An antibody Fv against the STAS domain protein MlaB

The surface this binder covers is a pair of helices and an adjoining stretch of loop and strand, with nonpolar side chains toward the middle and charged ones around the edges. It belongs to MlaB, a STAS domain component of the Mla ABC-type transporter, from Micromonosporaceae. All structures and outcomes here are computed, with effects on binding inferred from models of the complex and not measured.

Target sequence: MNHDTRAVELRDELTIQTAAVEFPRLLAALDKNATVRVGLAGVTEMDTAGLQLLLAVRREARRLGGDAEFHDASDAVRAALAIVHLDDKLRPAGGAG

Starting antibody Fv: VH: EVQLVESGGGLVQPGGSLRLSCAASGFNVRYYAIHWVRQAPGKGLEWVAYIFAYFGQIYYADSVKGRFTISADTSKNTAYLQMNSLRAEDTAVYYCARFYNYPSGTGDAYWGQGTLVTVSS VL: DIQMTQSPSSLSASVGDRVTITCRASQSIRNYLAWYQQKPGKAPKLLIYSASSLQSGVPSRFSGSRSGTDFTLTISSLQPEDFATYYCQQSRNFPYTFGQGTKVEIK

Co-folded model of the target and the binder:
Amino acid sequence: MNHDTRAVELRDELTIQTAAVEFPRLLAALDKNATVRVGLAGVTEMDTAGLQLLLAVRREARRLGGDAEFHDASDAVRAALAIVHLDDKLRPAGGAG
Amino acid sequence: EVQLVESGGGLVQPGGSLRLSCAASGFNVRYYAIHWVRQAPGKGLEWVAYIFAYFGQIYYADSVKGRFTISADTSKNTAYLQMNSLRAEDTAVYYCARFYNYPSGTGDAYWGQGTLVTVSS
Amino acid sequence: DIQMTQSPSSLSASVGDRVTITCRASQSIRNYLAWYQQKPGKAPKLLIYSASSLQSGVPSRFSGSRSGTDFTLTISSLQPEDFATYYCQQSRNFPYTFGQGTKVEIK
């Protein structure tokens, strides 16, 4: 059991231009069997590569036996998620993210 | 401790080929972008190539596009620069590097010692 | 491609002088700009990242600033160890590009 929960705040661009810096920084915040909280309030721009980066971080956290939680989505993050979620309108209940 | 060590430089004739290696330690090349940067004798720095193996991103400078190929072998924690159709103007010290290009990053930049490539008749 | 025009190409200065080196980007690069110091036979050393953020372990006499596409490296009081060549580098768009360098020499 871990009492420690790591928190990381992202800000500015989360895009194909910034992925090479952001990915290893987020991976460094991961621990075995632990959840990292990733704050998104400061993200001013996000593209599809940014979304794929967040999903990759969660995948890597789960590989280590933990998870990654994403919090406080900015307007830019919400806009990027809304584009992706339009394809999910017809999904059965219980697939909530 | 993060370290990068270049090898494979040498003397080669025009039209020849060389493969440079960038052996990394202290981090996993799968999760970090690796750059090649060169410097001709007495000249400035020129960015050459980039690989981010995890996402499959690869980019080249126009001066080497079609002649050079960057790759990574994550099982050996090593990046490579295959240089074909070499020209005299490719003569330089070649550095491999891991550096940050993000405004909010706390950036150490890590550079190897460089390996010399001489293209001469 | 984004061209980085660095000036001057060389300068002579005395210990204690204030030195200013400029780079102009051919288009917006936001704050995706780094300054490097390089001494003969050595790899470049990062001084400033994100246009104005001082790298850990770099003396506070070094500072960077941005006005639009114009970037400035300032050394407030030149020291003997500061005689070197300085490069700016943009990382906003591929291909990444360097300025041509500024050699700072002893007067």

Binder residues are marked HC for the heavy chain or LC for the light chain, and unmarked residues belong to the target. Numbering runs sequentially along each chain, not by an antibody scheme. Each trial mutates the template, meaning the best design so far, and is compared with it.

What happens in the first trial, which combines HC Y50F in CDR-H2 with HC Y102T in CDR-H3? The pair is predicted to be tolerated, and the template stays as it is. HC Tyr50 only grazes Ala20, and phenylalanine makes no steady contact. HC Tyr102 lies against Thr18, Val21 and Glu22, with hydrogen bonds to Glu22 and the backbone of Arg11 and Glu13. Threonine keeps only the packing on Thr18 and Val21, but HC Ser104 picks up a hydrogen bond to Glu22, which may offset the loss.

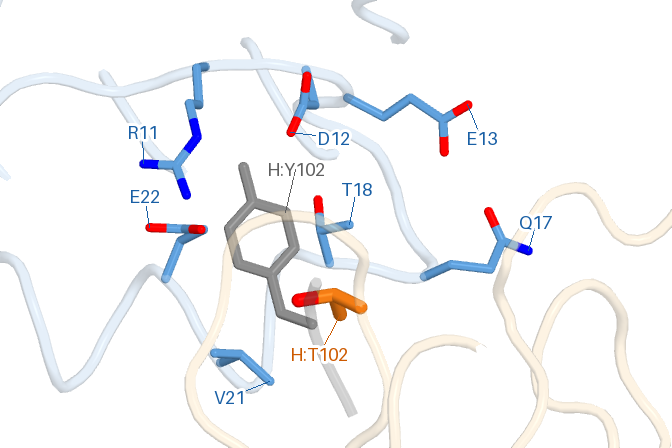
HC Y102T near target Arg11, Glu13, Thr18, Val21 and Glu22, with the old side chain in gray, the new one in orange and target residues in blue. Dashes in these pictures mark polar contacts in a single prediction; some don't hold up in repeat predictions, and the text doesn't count them.

How does HC Y59N, in CDR-H2, affect the design? Predicted binding is about the same, and the mutation is not kept. The tyrosine just brushes Ile16, while the smaller asparagine has no lasting contact with the target. So light a touch apparently contributes little.

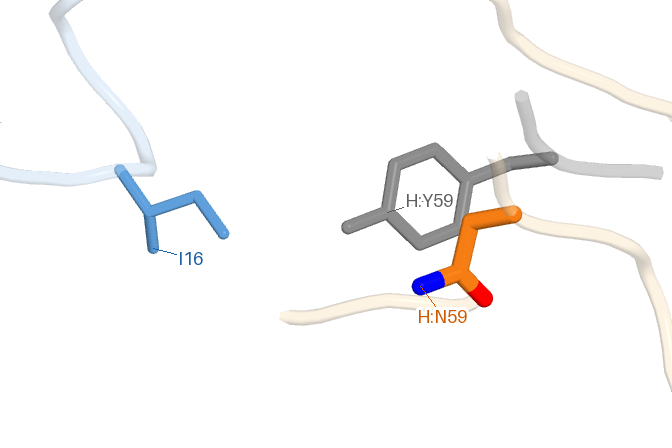
HC Y59N beside target Ile16.

What follows when HC Y54K in CDR-H2 is paired with LC R92Y in CDR-L3? This variant is predicted to bind far worse and is discarded. In the template, HC Tyr54 rests on Phe23, Ala56 and Glu60 and hydrogen-bonds to Glu60, whereas LC Arg92 hardly reaches Gln17. The variant cannot be placed reliably on the target, so its contacts are unknown. Losing the well-packed ring is the likelier cause, even though lysine could in principle pair with Glu60, but this trial cannot separate the two mutations.

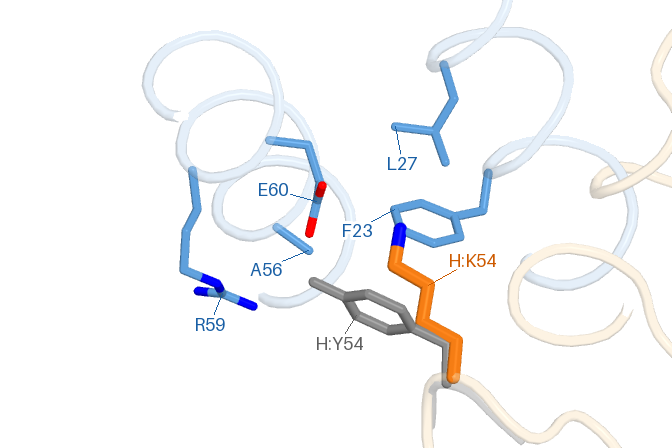
HC Y54K, laid onto the template's pose, with target Phe23, Leu27, Ala56, Arg59 and Glu60.

What does HC Y50L do by itself? It is predicted to be damaging, so the template keeps its tyrosine. The model gives no dependable pose for the variant, and the tyrosine's faint contact with Ala20 does not explain the result. Since phenylalanine was tolerated here as part of a pair, a flat aromatic ring may support the neighboring binder loops in a way that branched leucine cannot.

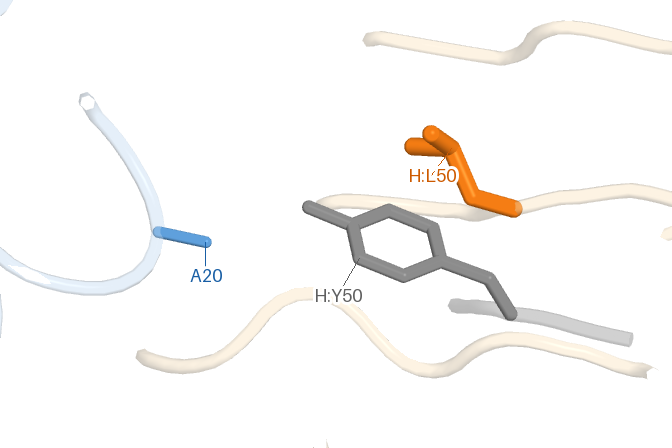
HC Y50L beside target Ala20.

How does the design respond to HC S104R in CDR-H3? It is predicted to bind better, and this variant becomes the template. Serine sits at the limit of contact with Arg11, Asp12 and Glu22. Arginine forms salt bridges with Asp12 and Glu22, packs against Arg11 and hydrogen-bonds to the backbone of Arg11 and Glu13. Its length and its several hydrogen-bond donors suit a pocket of carboxylates and backbone oxygens, apparently enough to outweigh the positive charge of nearby Arg25.

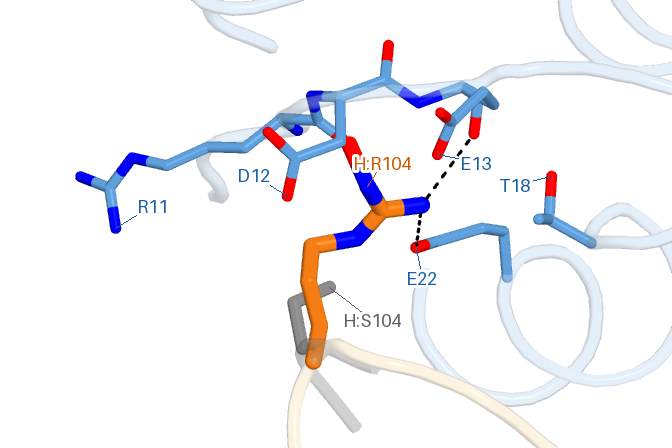
HC S104R among target Arg11, Asp12, Glu13, Thr18 and Glu22.

What is the effect of HC Q57D in CDR-H2 together with HC R104G? The combination is predicted to be severely damaging and is dropped. HC Gln57 packs on Ile16, which the shorter, charged aspartate scarcely reaches. Glycine gives up the salt bridges and other contacts of HC Arg104, leaving a hydrogen bond from its backbone to Arg25. Two separate parts of the interface lose contacts at once, so neither mutation can be blamed alone.

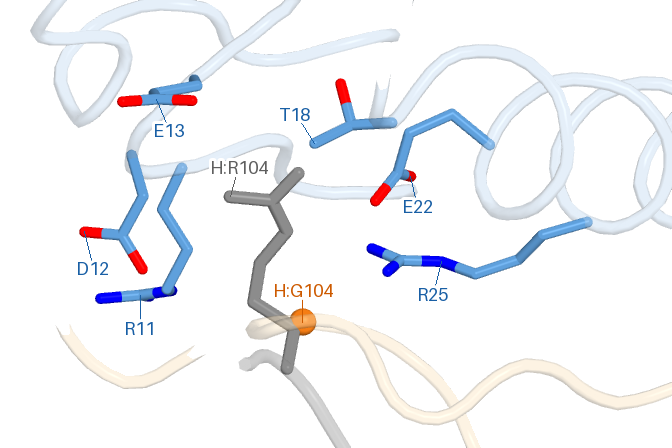
HC R104G with target Arg11, Asp12, Glu13, Thr18, Glu22 and Arg25.

What comes of HC Y54G? Predicted binding is far worse, and the template is unchanged. Glycine has nothing to replace the ring that covers Phe23 and Ala56 or the hydroxyl that can bond to Glu60, and no trustworthy pose emerges. This single mutation shows that the model depends on HC Tyr54, probably for that mix of packing and hydrogen bonding, though glycine may also loosen the loop. It strengthens the suspicion that losing this tyrosine harmed the earlier lysine variant.

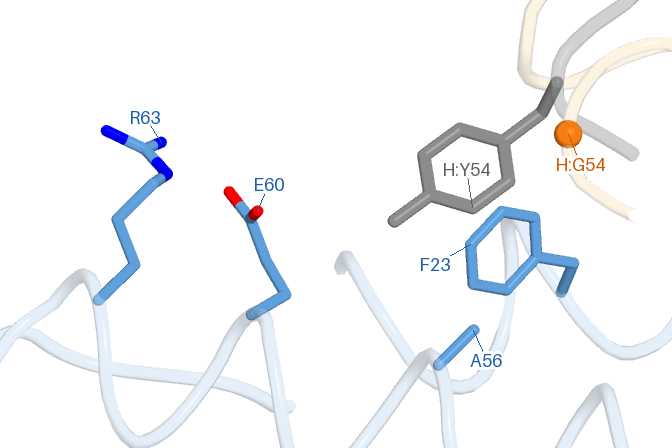
HC Y54G with target Phe23, Ala56, Glu60 and Arg63.

How does HC T106L, in CDR-H3, fare? The mutation is predicted to be neutral and is not carried forward. Neither threonine nor leucine makes steady contact with the target. Extra nonpolar surface seems to bring nothing when it has no partner to pack against.

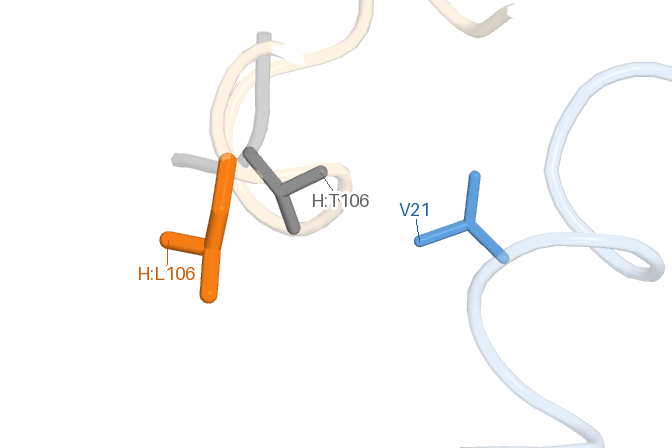
HC T106L with target Val21.

What does HC F55K do to CDR-H2's hold on the target? The variant is predicted to bind much worse, so phenylalanine stays. Its ring nestles among Phe23, Gln52, Leu53 and Ala56, a largely nonpolar patch where the two helices meet. With lysine the model finds no convincing pose. A likely reason is that lysine lacks the broad packing face of the ring and brings a charge to a patch with no acidic residue to balance it.

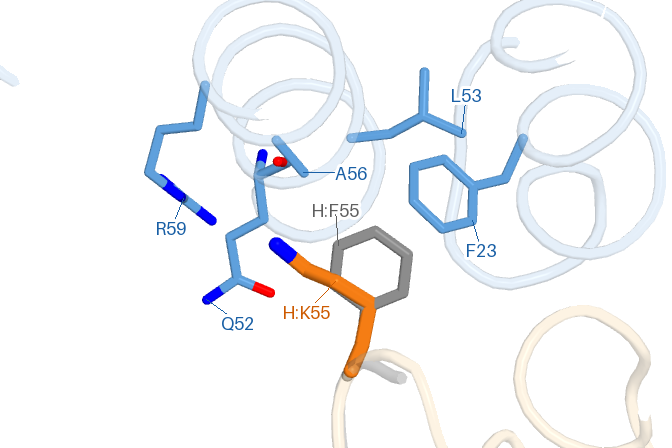
HC F55K, laid onto the template's pose, with target Phe23, Gln52, Leu53, Ala56 and Arg59.

What is the outcome of HC Q57R? This mutation is predicted to be advantageous and joins HC S104R in the template. Like glutamine, arginine packs on Ile16, but it also reaches Ala49 and hydrogen-bonds to Gln52. A long side chain seems to fit here because its stem can cover nonpolar surface while its tip finds a polar partner. The gain comes despite some costs elsewhere: LC Arg30 loses its packing on Glu13, LC Tyr32 loses its hydrogen bond to that residue, and HC Arg104 now lies near the positive charge of Arg11.

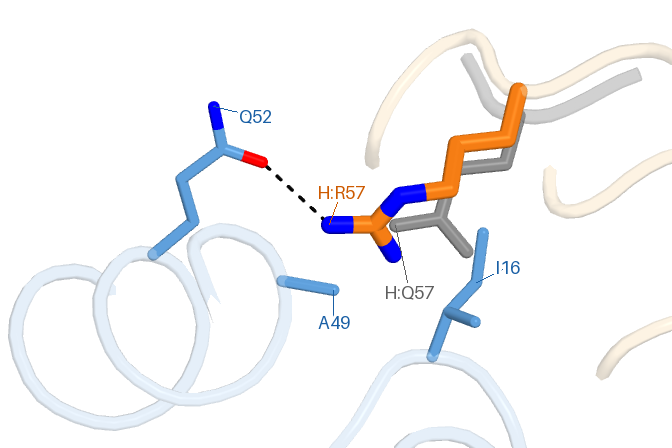
HC Q57R with target Ile16, Ala49 and Gln52.

What happens when HC F52L and HC R57V are made together in CDR-H2? The design is predicted to bind worse, and both mutations are set aside. HC Phe52 lies across Ala19, Ala20 and Phe23, whereas leucine only skims the two alanines. Valine still packs on Ile16 but loses the contacts of HC Arg57 with Ala49 and Gln52. Both replacements are hydrophobic, which suggests that this is no substitute for shape and reach, although their separate effects are unknown.

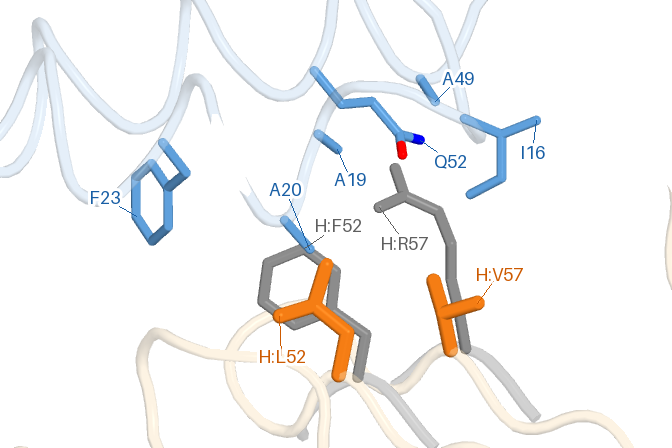
HC F52L and HC R57V with target Ile16, Ala19, Ala20, Phe23, Ala49 and Gln52.

What about HC Y100D, in CDR-H3? It is predicted to be tolerated, with no gain to justify replacing the template. Tyrosine packs on Ala20 and Val21 and hydrogen-bonds to the Ala20 backbone, while aspartate retains only a glancing contact with Val21.

Other contacts shift as well. HC Tyr50 packs on Ile16, HC Arg57 bonds to Thr48 and LC Tyr32 regains its bond to Glu13. Meanwhile HC Tyr54 loses a hydrogen bond to Arg59, HC Tyr102 its packing on Glu22, and HC Arg104 its salt bridge with Asp12. These changes may roughly cancel, and the ring at HC position 100 appears replaceable.

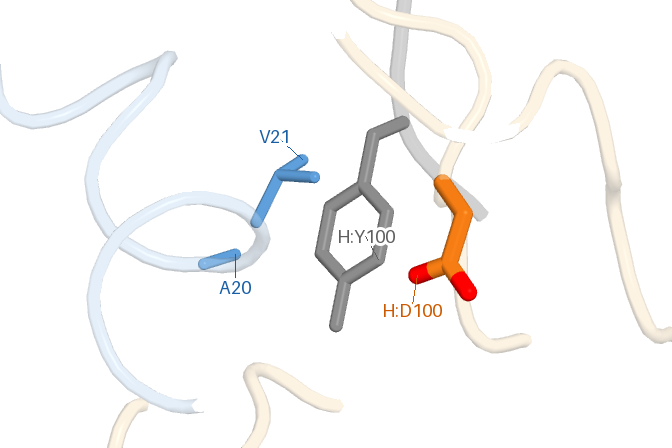
HC Y100D with target Ala20 and Val21.

How does the design fare with HC Y102K and HC R104G together? Predicted binding is essentially unchanged, and the template stands. Glycine gives up the salt bridge from HC Arg104 to Asp12 and keeps only a marginal contact with Arg11. Lysine loses the tyrosine's packing on Val21 but still lies against Thr18 and Glu22, forms a salt bridge with Glu22 and bonds to the Arg11 backbone. It may therefore take over the arginine's role. The earlier, damaging variant with HC R104G had no such replacement charge, although it also differed at HC position 57.

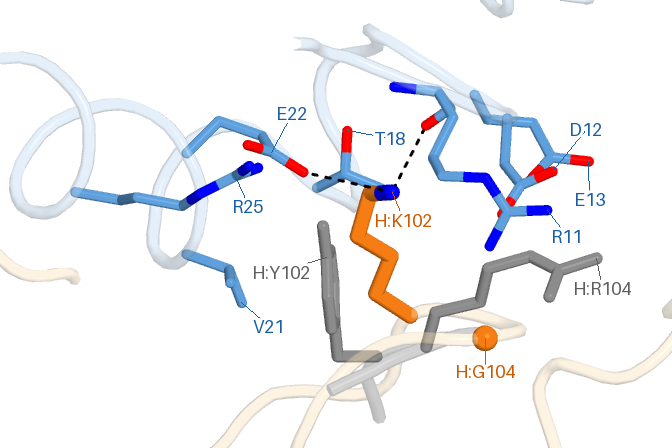
HC Y102K and HC R104G with target Arg11, Asp12, Glu13, Thr18, Val21, Glu22 and Arg25.

What results from HC A33V in CDR-H1 combined with HC Y102S? The pair is predicted to bind better, and both mutations enter the template. Valine turns the alanine's slight contact with Ala20 into real packing. Serine, however, gives up the tyrosine's packing and its hydrogen bond to Glu22, keeping only light contact with Thr18 and Val21, and LC Arg92 loses a backbone hydrogen bond to Gln17. A snugger fit at Ala20 or more room for HC Arg104 could explain the gain, but neither mutation was tried alone.

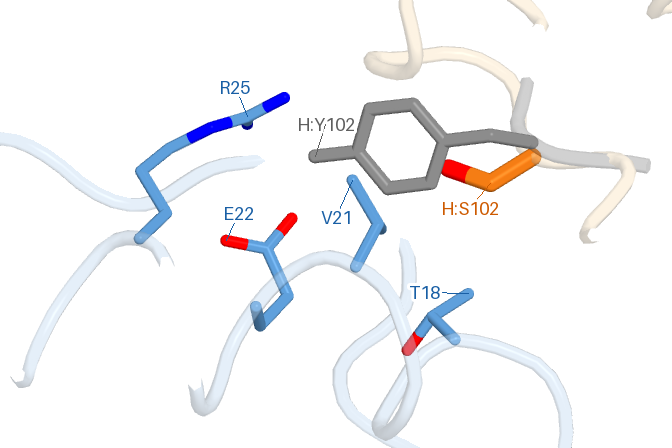
HC Y102S with target Thr18, Val21, Glu22 and Arg25.

What does HC Y100W do? The mutation is predicted to be tolerated without improving on the template, so it is not kept. Tyrosine packs on Ala20 and Val21, while the larger tryptophan packs on Val21 alone. With aspartate also accepted here, this position seems fairly indifferent to side-chain size and chemistry.

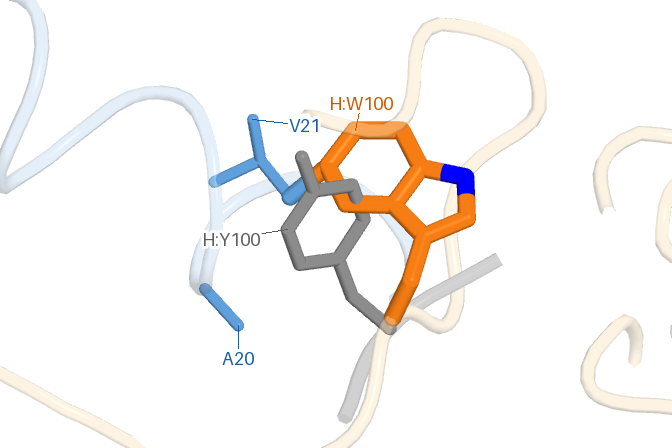
HC Y100W with target Ala20 and Val21.

The best design overall carries HC A33V, Q57R, Y102S and S104R, with the light chain unchanged. It is predicted to bind far better than the starting design, and its interface is modelled with confidence.

Final antibody Fv: VH: EVQLVESGGGLVQPGGSLRLSCAASGFNVRYYVIHWVRQAPGKGLEWVAYIFAYFGRIYYADSVKGRFTISADTSKNTAYLQMNSLRAEDTAVYYCARFYNSPRGTGDAYWGQGTLVTVSS VL: DIQMTQSPSSLSASVGDRVTITCRASQSIRNYLAWYQQKPGKAPKLLIYSASSLQSGVPSRFSGSRSGTDFTLTISSLQPEDFATYYCQQSRNFPYTFGQGTKVEIK

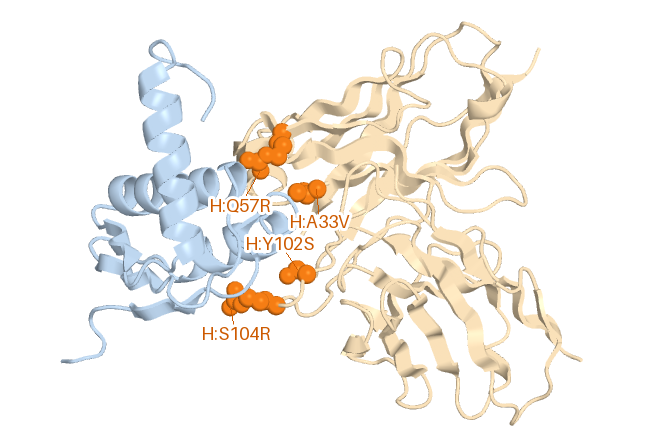
The whole final complex, with the target in pale blue, the binder in pale orange and side chains that differ from the start as orange spheres.

For this target, the predictions favor aromatic side chains on the helical patch around Phe23. HC Tyr54 and HC Phe55 have the clearest support, covering Phe23 and Ala56 together, with the tyrosine bonding to Arg59 and Glu60 and the phenylalanine reaching Gln52 and Leu53. HC Phe52 and HC Val33 add packing around Ala20, though both were tested only in pairs.

At the edges, the predictions favor long, positively charged side chains: arginine at HC position 57 to span Ile16 and Gln52, and a basic CDR-H3 residue near Asp12 and Glu22, supplied by HC Arg104 or perhaps by lysine at HC position 102. LC Arg30 and LC Arg92 form further modelled salt bridges at the acidic rim of Glu13 and Glu45. HC positions 59, 100, 102 and 106 appear more forgiving. The changes to avoid are removing the rings at HC positions 54 and 55, replacing the aromatic at HC position 50 with leucine and, less certainly, shortening HC position 57 or leaving CDR-H3 without a positive charge.